How does a protein grip a surface where greasy side chains lie among hydroxyls and charges? It has to cover the nonpolar parts while finding partners for the polar groups it cuts off from water. A nanobody faces that problem here on an S24 family peptidase from Litorimonas, at a site formed by strands, loops and a short helix. Every structure below is computed, and every statement about binding comes from a prediction of the interface, with nothing measured.

The target sequence is: MLSAIKVEGDSMSPTLCNGDYIVIIKPRSIRAGLIFVINHPRLGCIVKRLETIGESELWFKGDNPISTSSLKIGPVQQEMLRGRAILAITPKGIKRL

The starting nanobody is: QVQLVESGGSLVQPGGSLRLSCAASGRTSGIREVGWFRQAPGKEREFVAAINLSTGYTNYADSAKGRFTLSRDNTKNTVYLQMNSLKPDDTAVYYCAALARVLYNGRLILEVYWGQGTQVTVSS

Here is the predicted structure of the unmutated complex.
Amino acid sequence: MLSAIKVEGDSMSPTLCNGDYIVIIKPRSIRAGLIFVINHPRLGCIVKRLETIGESELWFKGDNPISTSSLKIGPVQQEMLRGRAILAITPKGIKRL
Amino acid sequence: QVQLVESGGSLVQPGGSLRLSCAASGRTSGIREVGWFRQAPGKEREFVAAINLSTGYTNYADSAKGRFTLSRDNTKNTVYLQMNSLKPDDTAVYYCAALARVLYNGRLILEVYWGQGTQVTVSS
């Protein structure tokens, strides 16, 4: 089943801009470079790019170089992943992620 | 592979200022972010501030905004946390953290390195 989520904020700019919508699917495949929606215990529902997979934890970043600190996000566990973002719906059209 | 040494923690009166230092040594070329966390007794360790060493941009927790300032001296591999307008609620052990790229079995991964902490006490 597909879900759509509105992007709020600029941490993934220019890949995702404030007000874009993203389509997510179940996060079956977990690889560096993919974009995920995370249910973060302190930051809430956030969207970030997977940078690296450690022994027992995932490290994320925002695509915007002037925003989100990876230390602030902290290590992410797989069960925190709500979905994998596969499409962006923007004013200029639909783009594959 | 990365060692972090904090210094500057002290007893200070409310409204006072302190500057904490975090000196990095070892394999420092891979360090991507340096930040500060704090832990008060009986509470979880919480994020205070971090600086991205590639861009120079800083992130602050809401509790630190307007009062604390991160800066760096790349020639000394040192990051500073200037803490102004200190309150009793700022009392904690402050830990420096570094997020570094390291080689593990031919693959680059991210690891976090921690210092041993420095005590900050804000009391009359």
């Amino acid at each position: 089943m597909l879900s759509a989520i509105k992007v709020e904020g600029d941490s993934m700019s220019p890949t995702l801009c404030n007000g874009d919508y993203i389509v997510i699917i179940k996060p079956r495949s977990i690889r560096a470079g993919l974009i995920f929606v995370i249910n973060h215990p302190r930051l809430g529902c956030i969207v970030k790019r997977l940078e690296t997979i450690g022994e027992s934890e995932l490290w994320f970043k925002g695509d915007n170089p002037i925003s989100t600190s990876s230390l602030k996000i902290g290590p992410v566990q797989q069960e925190m992943l709500r979905g994998r973002a596969i499409l962006a719906i923007t004013p200029k059209g639909i783009k594959r992620l | 592979q990365v060692q972090l040494v904090e210094s500057g923690g002290s007893l200070v009166q409310p409204g006072g200022s302190l500057r904490l230092s975090c000196a990095a040594s070892g394999r420092t070329s891979g360090i991507r972010e340096v930040g500060w966390f704090r832990q008060a007794p009986g509470k979880e360790r919480e994020f205070v501030a971090a600086i991205n060493l590639s861009t120079g941009y800083t992130n602050y927790a809401d509790s630190a905004k307007g009062r604390f300032t991160l800066s760096r001296d790349n020639t000394k591999n040192t990051v500073y946390l200037q803490m102004n307008s200190l309150k009793p609620d700022d009392t904690a052990v402050y830990y420096c953290a570094a997020l570094a790229r390291v080689l593990y079995n031919g693959r680059l991964i991210l690891e976090v390195y921690w210092g041993q902490g420095t005590q900050v006490t804000v009391s009359s």

Residues are numbered sequentially along each chain, without an antibody numbering scheme. Substitutions are always in the binder, and each design is built from and compared with the best design so far, initially the starting nanobody.

What happens when A97L puts a larger hydrophobic side chain at the base of CDR3?

Prediction: The substitution is severely damaging. Alanine only grazes the target's L71, and leucine packs against it. However, the binder's E33 loses its contact with the target's S70 and its hydrogen bond to the L71 backbone, while the binder's V112 leaves L71. Binder K65 also comes close to the like-charged target K72. The extra bulk seems to upset the surrounding fit.

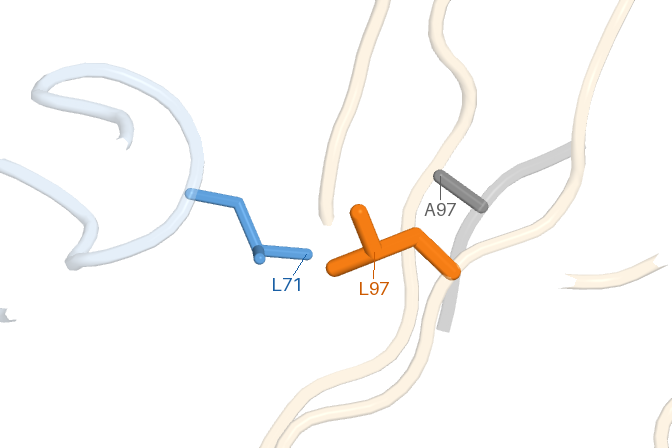
A97L beside target L71, with the old side chain gray, the new one orange and target residues blue. Only one of the repeated predictions is pictured each time, with dashes for its possible hydrogen bonds; the text counts only contacts that most of the models share.

How does the binder respond to E33L, which trades a charge in CDR1 for a hydrocarbon?

Prediction: This design is expected to be a far weaker binder, and no reliable binding pose emerges. Glutamate lies against the target's S69, S70 and L71, hydrogen bonding to S69 and to the backbone of the other two. Where a helix begins, backbone NH groups lack partners and welcome a carboxylate. Leucine cannot accept such bonds, which probably explains the loss.

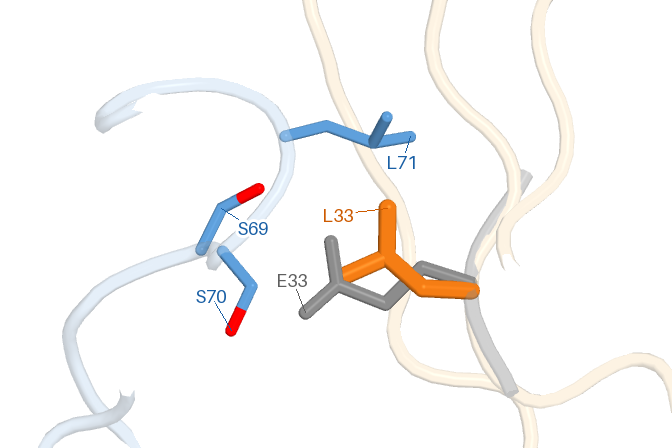
E33L laid onto the earlier design's pose, with target S69, S70 and L71.

What does Y57L do by replacing a ring in CDR2 with a branched chain?

Prediction: It is damaging. Both side chains rest on I66 in a target loop, but with leucine the binder's L110 loses contact with target E51, and its V112 with target L71. A flat ring may seat the binder better than leucine can.

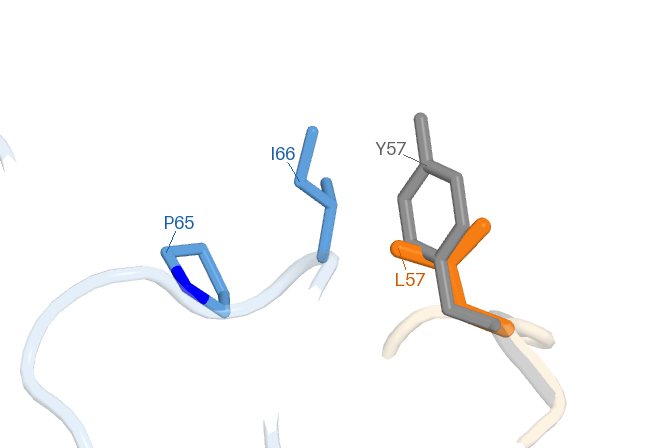
Y57L with target P65 and I66.

Next, what comes of R107F, an aromatic replacement for a positive charge in CDR3?

Prediction: A weaker binder is expected. Arginine just brushes the target's I53, and phenylalanine finds no lasting contact. The binder's N59 also loses its hydrogen bond to the backbone of target S67. The ring appears to add a greasy surface with nothing to cover.

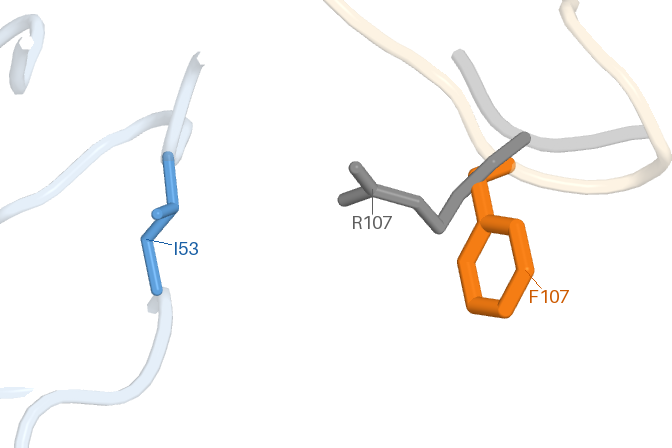
R107F near target I53.

What if Y57F removes only the hydroxyl of the CDR2 tyrosine?

Prediction: The change is tolerated, with no clear gain or loss. Phenylalanine sits on the target's I66 as tyrosine does. Set beside the leucine result, this suggests that the ring matters more than the hydroxyl. The design keeps tyrosine.

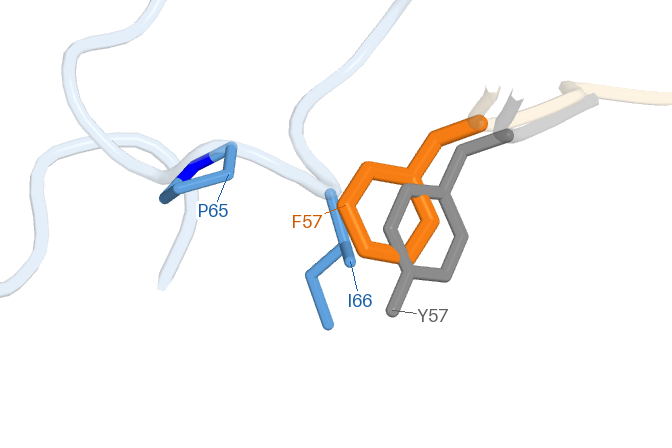
Y57F with target P65 and I66.

How does reversing a CDR3 charge with R107E play out?

Prediction: The reversal is damaging. Glutamate gives up arginine's light touch on target I53 without settling on another partner, and the binder's V112 slips off target L71. The nearby target residues E51 and E55 might disfavor another negative charge, although no direct repulsion is seen.

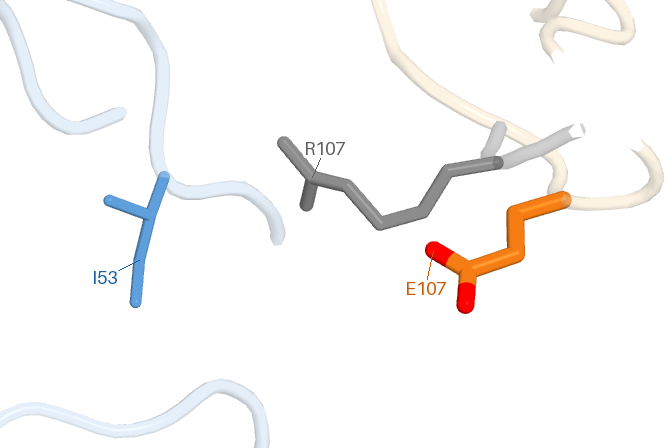
R107E near target I53.

What follows when G35D gives a side chain to a glycine at the end of CDR1?

Prediction: Binding is expected to be much weaker. Glycine hardly meets the target's L71, whereas aspartate packs on it and hydrogen bonds to target S69. The binder's Y57 also reaches target P65. In exchange, binder F47 and A50 lose L71, and binder N59 loses S69. Crowding a charge against a leucine probably costs more than the new hydrogen bond returns.

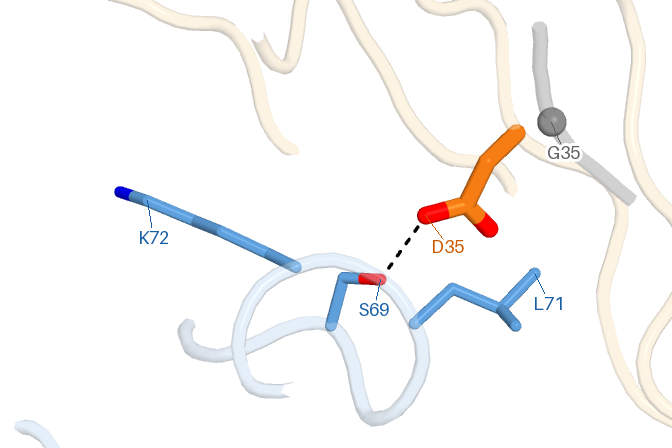
G35D with target S69, L71 and K72.

How does V112W, a large ring late in CDR3, affect the design?

Prediction: It proves damaging. Valine packs against the target's W59 and L71, and tryptophan keeps both while extending to G74 and P75. The contacts do not explain the decline, but they show that touching more of the target is no guarantee of a better prediction.

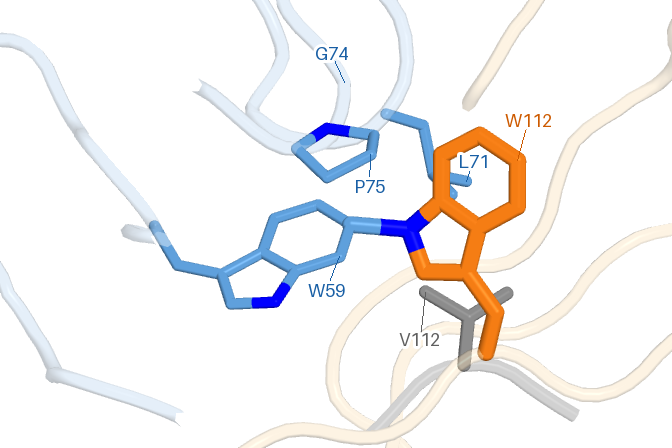
V112W with target W59, L71, G74 and P75.

What about R107I, which places a compact hydrophobic residue in CDR3?

Prediction: This design is expected to bind more weakly. Isoleucine makes no stable contact, even with the target I53 that arginine grazes. Aromatic, acidic and aliphatic replacements all fall short, so arginine's charge or long polar reach may contribute more than its slight contact suggests.

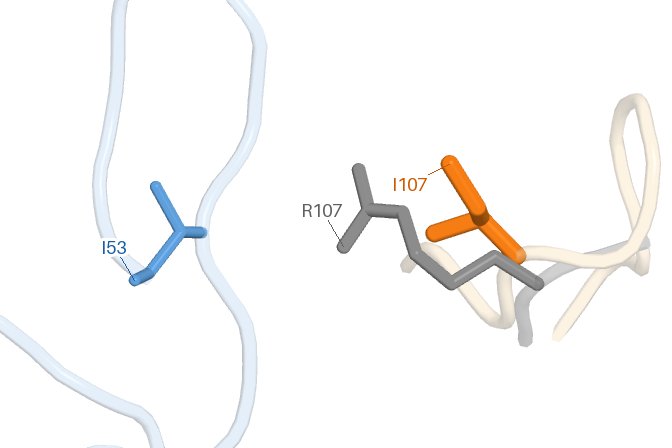
R107I near target I53.

Where does enlarging the CDR2 ring with Y57W lead?

Prediction: Tryptophan is tolerated, leaving the design about level. It preserves the packing on target I66 and adds a hydrogen bond to that residue's backbone, without evident benefit. The position seems to accept various aromatic rings, and tyrosine stays.

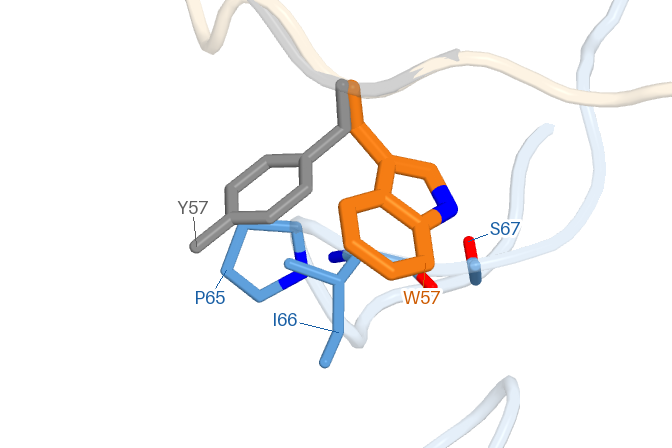
Y57W with target P65, I66 and S67.

What is the effect of V34Y in CDR1?

Prediction: Expected binding is essentially unchanged. Tyrosine, like valine, only skims the target's L71, though the binder's N59 gains a hydrogen bond to the backbone of target S69. The added ring apparently contributes little to the interface and is not kept.

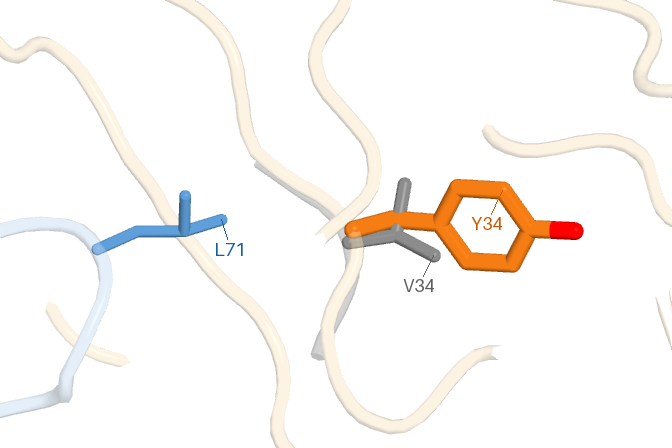
V34Y near target L71.

How does the design fare with R101Y, an exchange of arginine for tyrosine in CDR3?

Prediction: The substitution is advantageous. Arginine has no steady partner, while tyrosine hydrogen bonds to E51 on a target strand. The backbone of binder L110 also gains a hydrogen bond to target T52. Binder F47 shifts onto target S69, and F47, A50 and V112 all lose contact with target L71. A hydroxyl held out on a rigid ring suits a carboxylate, and may help secure CDR3 along this strand. This becomes the best design so far.

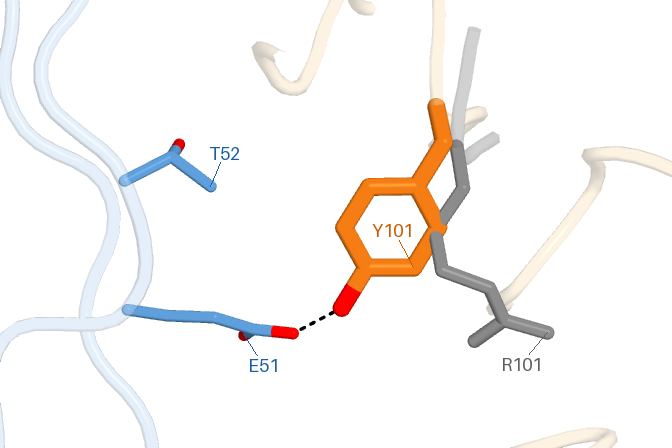
R101Y with target E51 and T52.

What happens if Y101T then puts that hydroxyl on a short side chain?

Prediction: The result is expected to be a weaker binder. Threonine loses the bond to target E51 and makes no consistent contact. The accompanying changes reverse too: binder L110 loses its bond to target T52, F47 leaves target S69, and F47, A50 and V112 return to target L71. Tyrosine's reach and shape seem to matter, so Y101 remains.

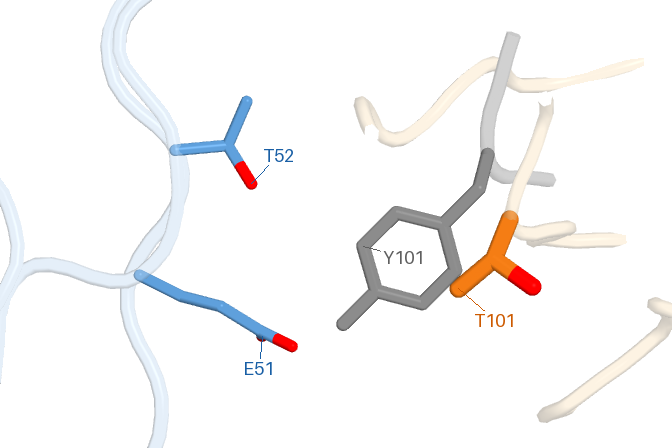
Y101T with target E51 and T52.

What does N59L bring by making a CDR2 position nonpolar?

Prediction: It is tolerated, with no real advantage. In the best design so far, asparagine simply packs against the target's S69, and leucine spreads across S67, T68 and S69. Covering this polar loop with hydrocarbon probably earns little. Asparagine is retained.

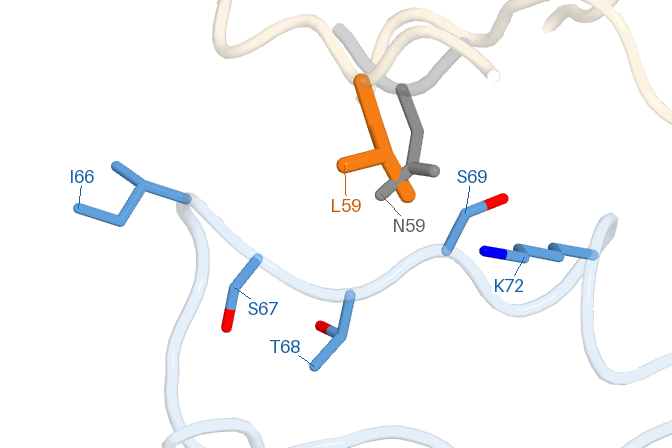
N59L with target I66, S67, T68, S69 and K72.

How does trimming one carbon from CDR3 with I109V turn out?

Prediction: Binding is expected to stay about the same. Isoleucine lightly touches the target's T52, I53 and G54, and valine settles against G54. The exact size appears unimportant between these two, and isoleucine stays.

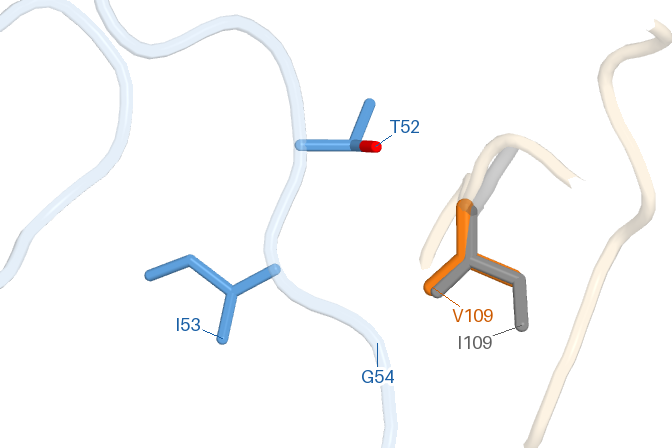
I109V with target T52, I53 and G54.

What results from V112R, which introduces a long, charged side chain into CDR3?

Prediction: A stronger binder is expected. In the Y101 design, valine packs only on target W59, while arginine spans W59, L71 and P75. The binder's T55 also comes to rest on target P65. Arginine can lay its flexible stem along nonpolar groups and leave its charged tip in water. That may distinguish it from rigid tryptophan, which reaches the same residues, although tryptophan was tried before Y101 was present. The design with Y101 and R112 is now the best so far.

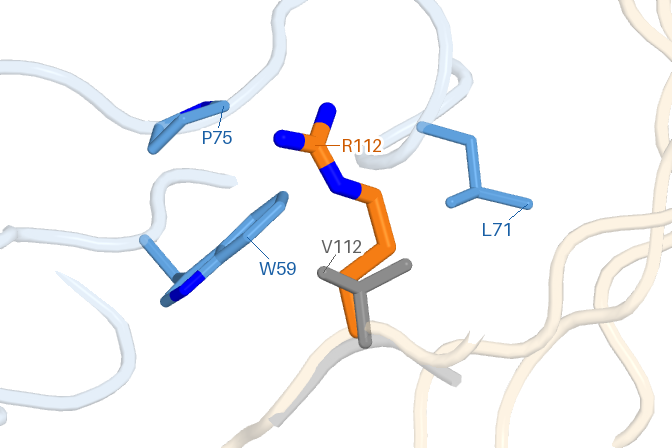
V112R with target W59, L71 and P75.

What does adding a ring to CDR3 through L108Y change?

Prediction: The substitution is neutral. Leucine and tyrosine each make only glancing contact with the target's T52. This side chain seems to lie at the margin of the interface, and leucine is kept.

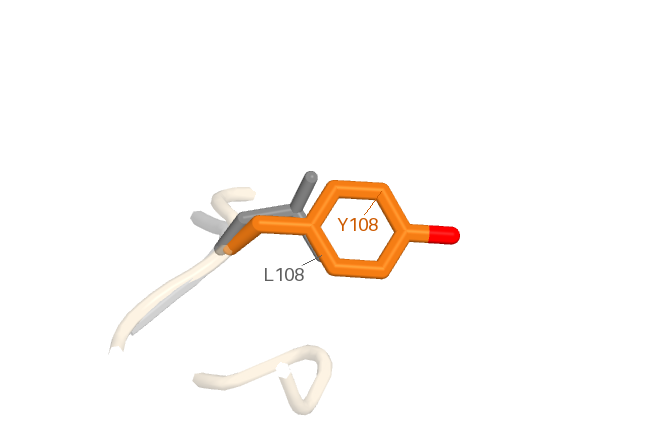
L108Y, with no target residue close enough to be drawn.

How does R32K, a swap of one positive residue for another in CDR1, compare?

Prediction: Lysine is tolerated, about matching arginine. Both form a salt bridge with target E51 and a hydrogen bond to target S70. Elsewhere, binder A50 regains target L71, while binder F47, T55 and A97 lose target S69, P65 and L71, respectively. Either positive hydrogen bond donor appears to serve, and arginine stays.

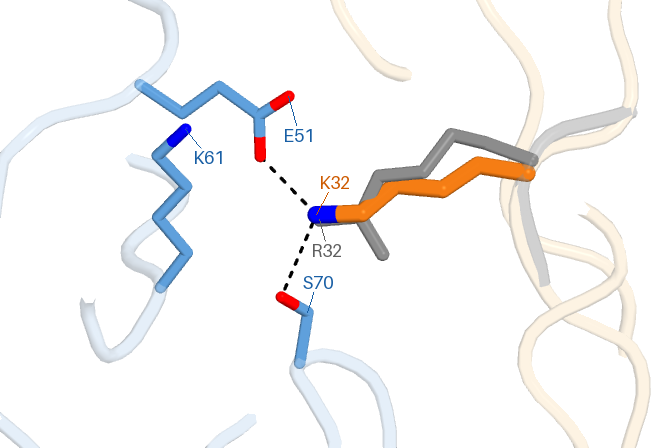
R32K with target E51, K61 and S70.

What happens when E33S puts a small polar residue in CDR1?

Prediction: The change is heavily damaging, and the complex can no longer be modelled with confidence. Glutamate engages the target's S69 and the backbone of S70 and L71, a network that serine is probably too short to span. Together with the leucine result, this suggests that the site needs both reach and a good hydrogen bond acceptor.

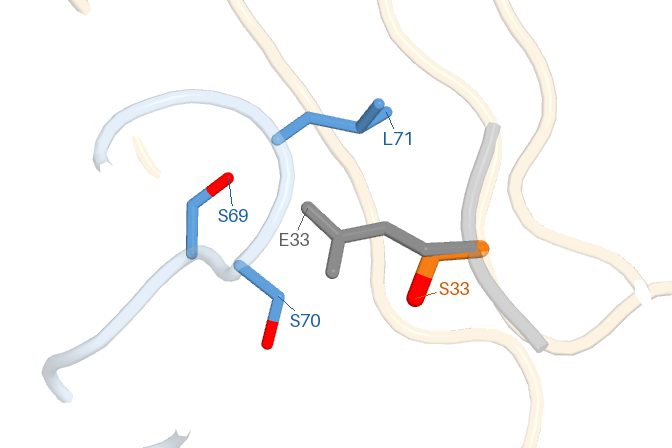
E33S laid onto the earlier design's pose, with target S69, S70 and L71.

The best design overall carries R101Y and V112R. It has a confidently modelled interface and is expected to be a far stronger binder than the starting nanobody.

Its sequence is: QVQLVESGGSLVQPGGSLRLSCAASGRTSGIREVGWFRQAPGKEREFVAAINLSTGYTNYADSAKGRFTLSRDNTKNTVYLQMNSLKPDDTAVYYCAALAYVLYNGRLILERYWGQGTQVTVSS

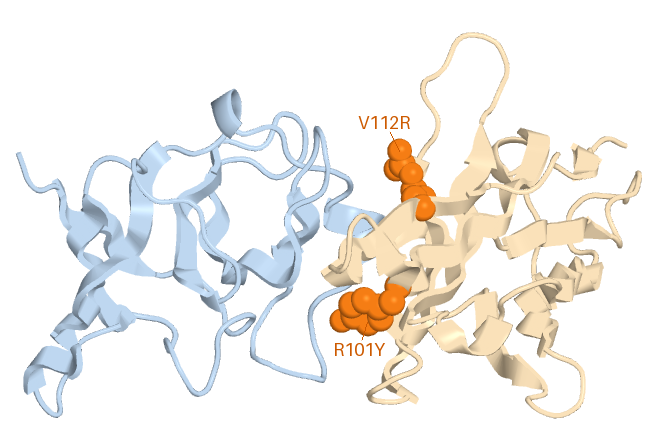
The whole final complex, with the target pale blue, the binder pale orange and the side chains that differ from the start as orange spheres.

So what does this target want? Above all, the predictions favor a glutamate at binder position 33, where it bonds to target S69 and the backbone of S70 and L71. Target E51 is best served by arginine or lysine at binder position 32 together with tyrosine at 101. The nonpolar patch of target W59 and L71 is covered by binder F37, A97, L99 and L110, with a long, flexible arginine at 112 extending to target P75. An aromatic ring at binder position 57 suits target I66. Arginine is favored at 107, where in the final model it hydrogen bonds to the backbone of target I53.

The predictions are indifferent to the substitutions tried at binder positions 34, 59, 108 and 109. They disfavor losing the carboxylate at 33, crowding target L71 from the small residues at 35 and 97, and placing leucine at 57, threonine at 101, tryptophan at 112 or a hydrophobic or acidic residue at 107. On this surface they favor new contacts that leave the polar anchor at the target's helix intact.